Researcher: The target is 60S ribosomal protein L19 from Purpureocillium, possibly just one domain of it. The site comprises an exposed strand, its neighbours, a helix and a loop. The binder is a 64-residue miniprotein.

Target: MKLTSLSAFAALVASALAADCTGNFLGSPTTDLYWEVRTRMCDQNAPFACPYQQDCQQGAQAKFDTFTFSVQLIRKNTDGVKGFKDCWDATEDIINQCIASGLTDGGTWKYEGQSFEYKAYYV

Starting binder: MKRAYVYGTLKNLDDGSEKPFSFVYLDPDGKIDEEEAKKIVKEFVKKNFPNYEFIPKGKPIIIQ

In silico complex, binder last:
Amino acid sequence: MKLTSLSAFAALVASALAADCTGNFLGSPTTDLYWEVRTRMCDQNAPFACPYQQDCQQGAQAKFDTFTFSVQLIRKNTDGVKGFKDCWDATEDIINQCIASGLTDGGTWKYEGQSFEYKAYYV
Amino acid sequence: MKRAYVYGTLKNLDDGSEKPFSFVYLDPDGKIDEEEAKKIVKEFVKKNFPNYEFIPKGKPIIIQ
Repeated sequence: MKLTSLSAFAALVASALAADCTGNFLGSPTTDLYWEVRTRMCDQNAPFACPYQQDCQQGAQAKFDTFTFSVQLIRKNTDGVKGFKDCWDATEDIINQCIASGLTDGGTWKYEGQSFEYKAYYV
Repeated sequence: MKRAYVYGTLKNLDDGSEKPFSFVYLDPDGKIDEEEAKKIVKEFVKKNFPNYEFIPKGKPIIIQ
């Protein structure tokens, strides 16, 4: 199946365009908040969805037994023509490479005028 | 588990433009209510978007 071959090739290309991991090097206490803001950022049918091809910010916060943790996702259109067509893939790359891996609590992904950034902190 | 959704806009204090903004609070203990959700969002915006003012659209929506 050609899709399987394209997926393997795309994985190599995505590696070359991999996320830059940022923020706290001790990692994040959760991934759930990151997946939550990803859906809210990238789903064009959501209430108060991010405007087509425009900058946008989404936040999420959760209480745990001994702390509260806050996550924001920021997208910016840095040079215009393609919009945010890679929103789902870009944010997934940051989460998988930086957050779920345990490396950091934030990350950035940039390609073709698209910039996505996760920032997080303990409240 | 409760989820509190808060919707509105962020108004850029420099140029007055507004962008949609949404926020979710996840409470495993199920204790979140509308007043606490409003407070949490205001604190979140103050910390993370200091050049913006949050303008709510309706009251928080709490789902269990």

Modeller: Every structure and outcome here is a computed prediction, not a laboratory measurement. Initially, binder strand residues S22, V24 and L26 form backbone hydrogen bonds with target G59, Q61 and K63. The binder's first strand meets target E36, R40 and F48, while its helix reaches target Q72 and Y121.

Researcher: Does Y5K make the binder less sticky toward the target?

Modeller: Yes, far less, with no reliable binding pose predicted. The tyrosine, on the first strand, rests against target R40. Lysine probably puts an unwelcome positive charge beside that arginine. We keep the starting design.

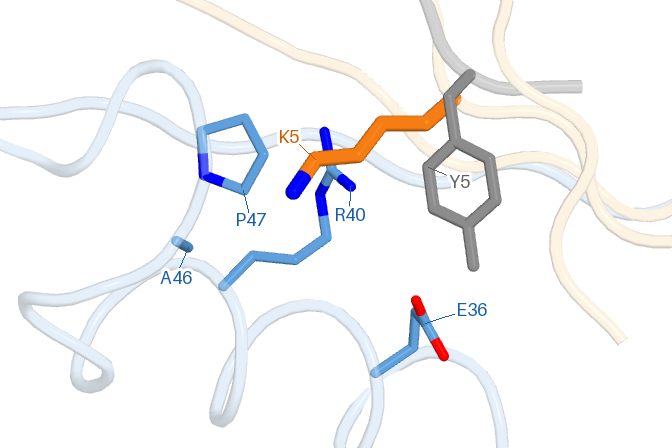
Y5K overlaid on the earlier pose near target E36 and R40, with the old side chain gray, the new orange and target residues blue. Dashes in these pictures mark polar contacts in a single prediction; some don't hold up in repeat predictions, and the text doesn't count them.

Researcher: Do Y25F and F44W together improve or worsen binding?

Modeller: They sharply worsen predicted binding, leaving the pose uncertain. Originally, strand residue Y25 touches target Q61 and A62, and helix residue F44 touches target Q72. Either the missing hydroxyl or the bulkier ring could be responsible.

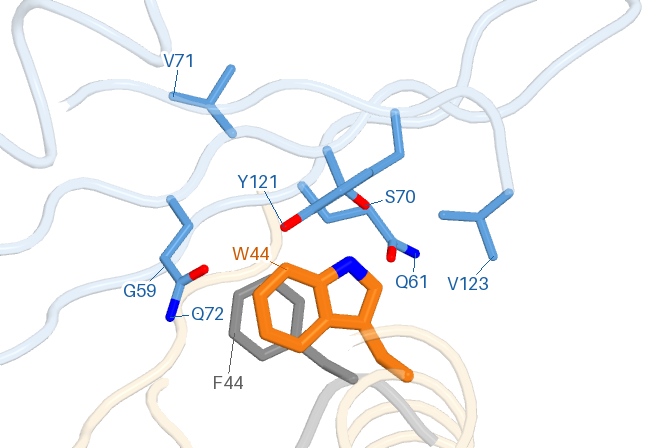
F44W near target Q61, Q72 and Y121.

Researcher: How would you classify binding with F23L and V24W?

Modeller: Predicted binding increases, making this the current lead. On the pairing strand, leucine retains contact with target G59 and Q61. Tryptophan keeps the backbone bonds and covers target E36 and R40, though not A60. Binder K19 and P20 gain hydrogen bonds to target Q57, while binder R3 loses its salt bridge to target E36. Neither mutation can be credited alone.

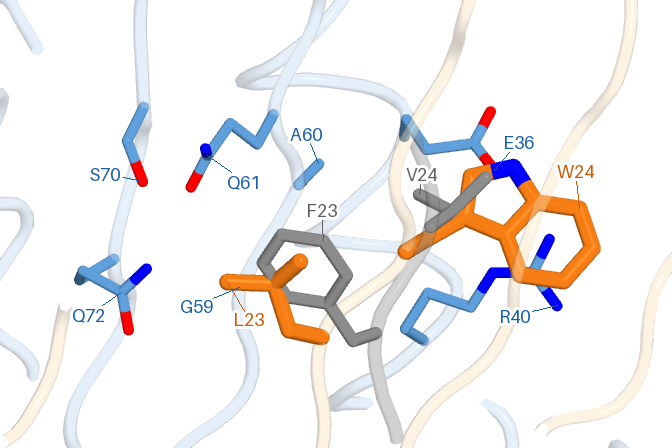
F23L and V24W near target E36, R40 and Q61.

Researcher: With L23Q, does the binder hold on as well?

Modeller: No, its predicted hold weakens. Glutamine adds hydrogen bonds to target Q61 and Q72, but binder L26 loses its backbone bond to target K63, and binder D29 its salt bridge there. Those losses may outweigh the gains.

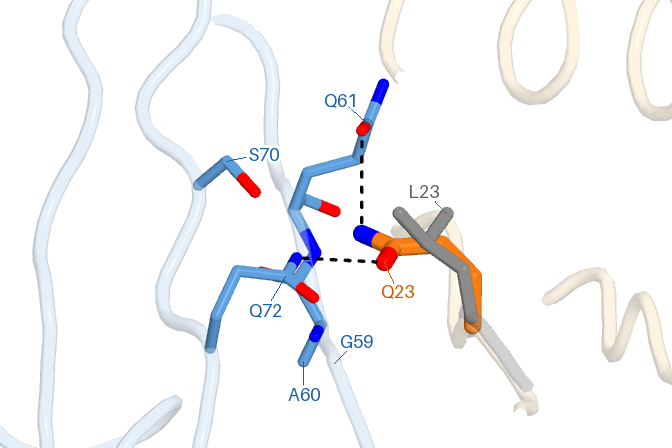
L23Q near target Q61 and Q72.

Researcher: Is the Y5N variant less sticky?

Modeller: Yes, it is predicted to be. In the current lead, the tyrosine lies against target F48, which the shorter asparagine only grazes. Binder W24 also loses contact with target E36, so reduced packing may explain it.

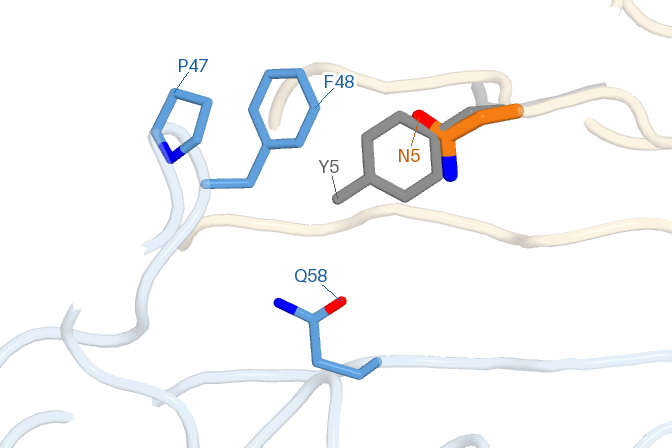
Y5N near target P47 and F48.

Researcher: What about combining Y5N, L23Q and W24V?

Modeller: That improves predicted binding and becomes the current lead. Binder N5 now hydrogen-bonds to target R40, Q23 bonds to target Q61 and Q72, and V24 regains target A60. Binder R3, S22 and L26 recover their links to target E36, R40 and L33, respectively. Both polar mutations hurt individually with tryptophan present, so the smaller valine may let them settle into place.

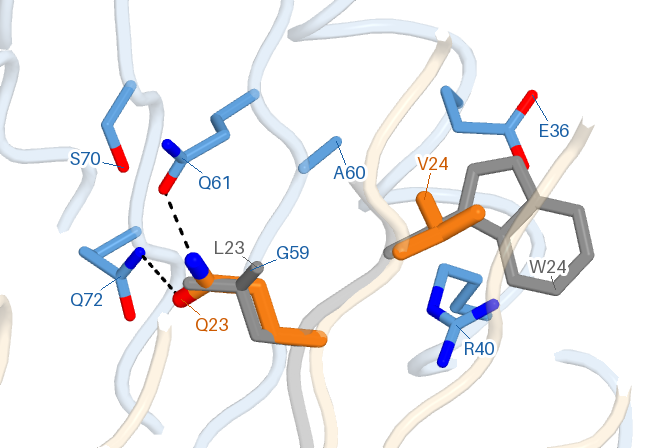
W24V and L23Q near target R40, A60, Q61 and Q72.

Researcher: Is binding increased, decreased or unchanged with P20I, Q23W and L26F?

Modeller: Greatly decreased in the prediction, with no dependable pose. In the current lead, these strand positions meet target P51, Q72 and L33, respectively. Three larger side chains may crowd the site, and tryptophan cannot reproduce glutamine's amide bonds, but the effects are inseparable.

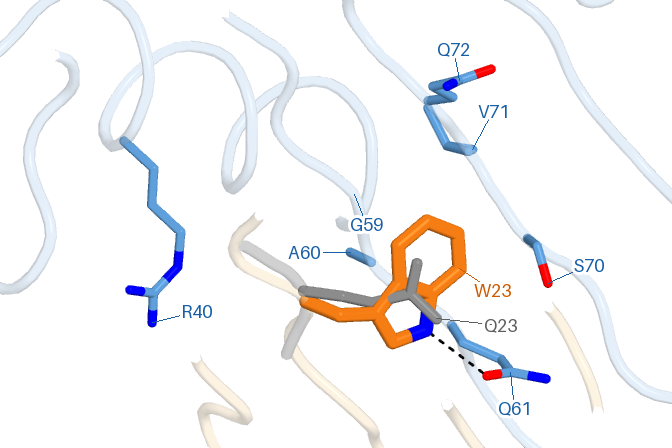
Q23W near target G59, Q61 and Q72.

Researcher: Does the K19I variant still hold on as well?

Modeller: Yes, and even better in the prediction, so it becomes the current lead. Early in the pairing strand, lysine's hydrogen bond to target Q57 gives way to glancing contact with target D55 and Q57. Binder N5 gains contact with target F48, and binder L10 with target Q57. Isoleucine's preference for strands may help, though the contacts offer no clear explanation.

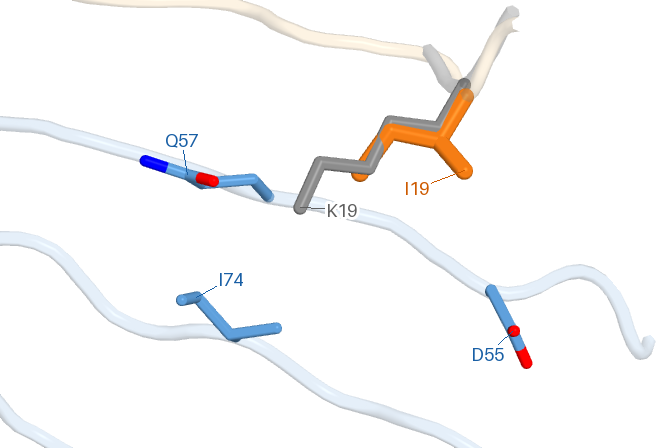
K19I near target D55 and Q57.

Researcher: Do P20Y and L26N make it less sticky?

Modeller: Yes, predicted stickiness falls. Tyrosine keeps proline's contact with target P51 and adds C50 and C56. Asparagine bonds to the backbone of target Q61 but gives up leucine's contact with target L33. Losing that hydrophobic pairing is a plausible cost, though either mutation could be at fault.

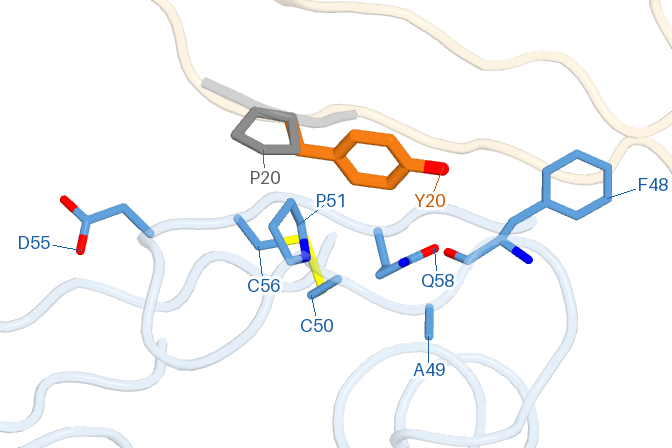
P20Y near target C50, P51 and C56.

Researcher: Do N5L, S22A and Q23M improve or worsen binding?

Modeller: They worsen it greatly, according to the prediction. The backbone bonds at binder position 22 survive, but side-chain hydrogen bonds vanish: from positions 5 and 22 to target R40, and from 23 to target Q61 and Q72. Nonpolar contact seems a poor substitute around these polar groups.

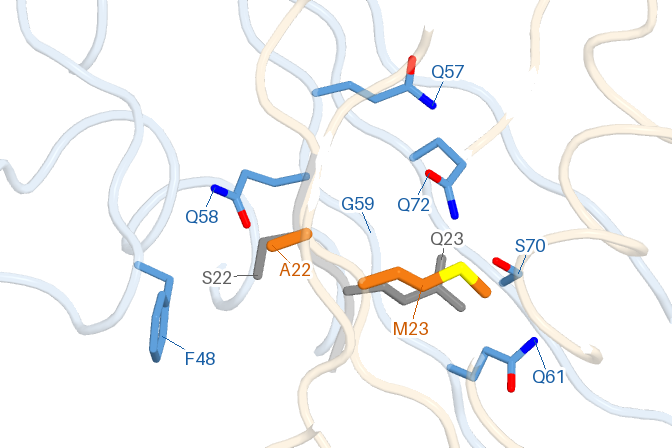
Q23M and S22A near target Q58, Q61 and Q72.

Researcher: How would you classify L26E?

Modeller: As a large predicted decrease. Glutamate touches target A62 but loses both target L33 and the backbone bond to target Q61. Binder N5 and V24 also disengage from target R40. A charge probably suits this hydrophobic spot badly.

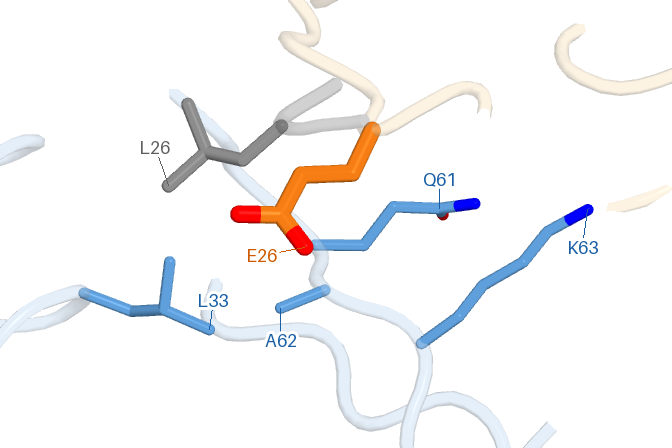
L26E near target L33, Q61 and A62.

Researcher: With R3N, F44Y and N48L, does it hold on as well?

Modeller: No, the predicted hold is far weaker. Binder position 3 loses its salt bridge to target E36. On the helix, Y44 gains hydrogen bonds to target S70 and Q72 but leaves target Y121, which L48 still touches. The salt bridge may matter, but it is not tested alone.

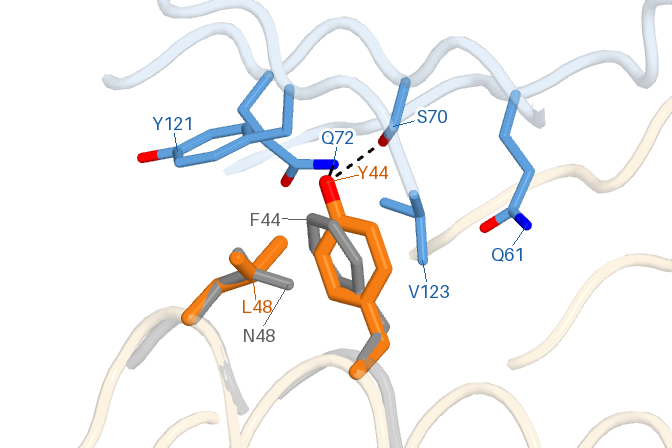
F44Y and N48L near target S70, Q72 and Y121.

Researcher: Does V6E reduce stickiness?

Modeller: No, it is predicted to be stickier and becomes the current lead. Neither side chain at this first-strand position touches the target consistently, and binder L10 loses contact with target Q57. The contacts do not explain the gain.

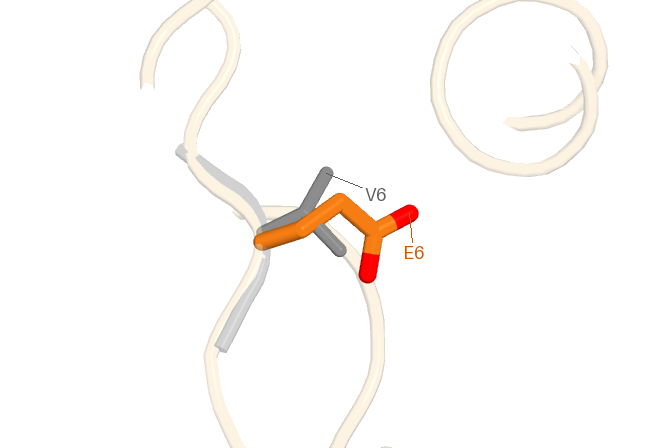
V6E, with no target residue close enough to draw.

Researcher: Does I40N improve or worsen binding?

Modeller: Neither; it looks about neutral in the prediction, so the current lead stays. Both versions of this helix residue merely brush target Q61. Binder Q23 loses its hydrogen bond to that residue, and binder L26 its contact with target L33, without an evident penalty.

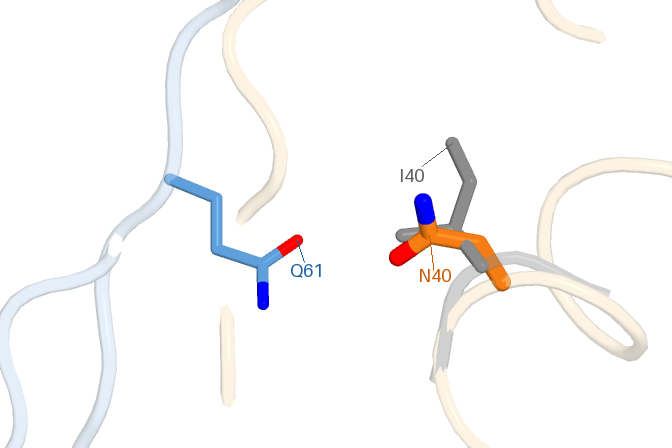
I40N beside target Q61.

Researcher: How do F21L and I61M affect binding?

Modeller: Predicted binding decreases steeply, and no trustworthy pose emerges. In the current lead, binder F21 rests on target Q57, and binder I61, on the last strand, on target F48. Both replacements remain hydrophobic, so shape may matter at one or both positions.

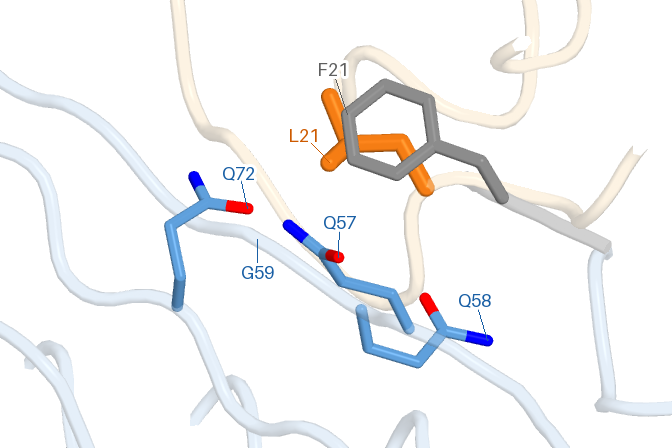
F21L overlaid on the earlier pose near target Q57 and Q72.

Researcher: Does the N48D variant hold on as well?

Modeller: No, it is predicted to hold less well. This helix position still touches target Y121, and binder I19 gains contact with target D55 and C56. The contacts show no loss, but a negative charge against an aromatic ring may be unfavorable.

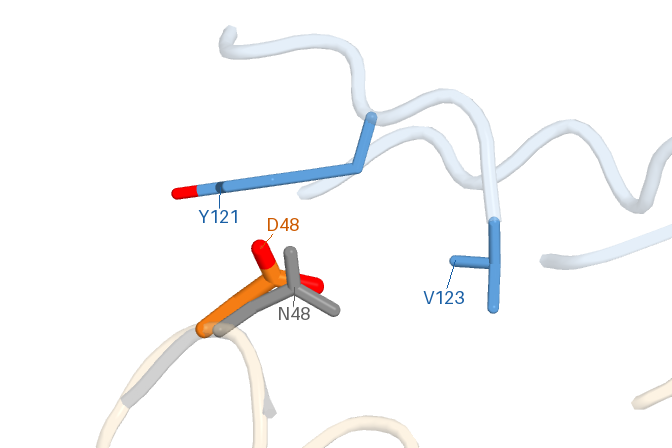
N48D near target Y121 and V123.

Researcher: Which design comes out best, and what does this target want?

Modeller: The best carries Y5N, V6E, K19I and F23Q relative to the start, with a confident interface and far better predicted binding.

Final binder: MKRANEYGTLKNLDDGSEIPFSQVYLDPDGKIDEEEAKKIVKEFVKKNFPNYEFIPKGKPIIIQ

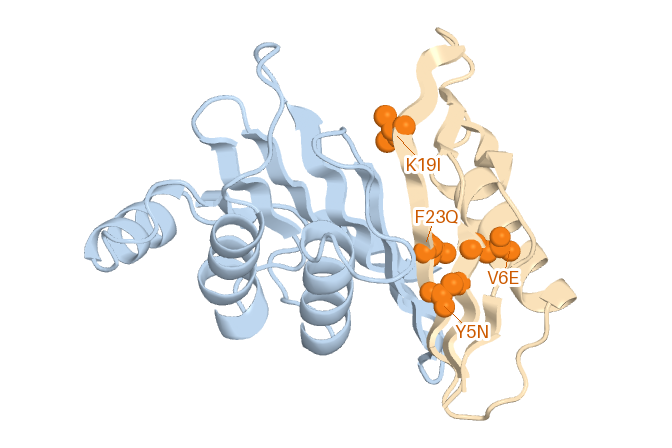
The final complex, with the target pale blue, the binder pale orange and changed side chains as orange spheres.

Modeller: The predictions favor a binder strand, positions 20 to 26, paired with target Q57, G59 and Q61. They favor hydrogen bonding from binder N5 and S22 to target R40, and from Q23 to target Q61 and Q72, in combination with a compact valine at 24.

Around that centre, the favored design has hydrophobic side chains: binder L26 against target L33, F21 against Q57, Y7 and I61 against F48, and F44 against Y121 and V123. Binder R3 pairs with target E36, while I19 and E6 help for unclear reasons.

The predictions argue against lysine at binder position 5, acidic residues at 26 or 48, enlarging several strand residues together, and making the polar centre nonpolar.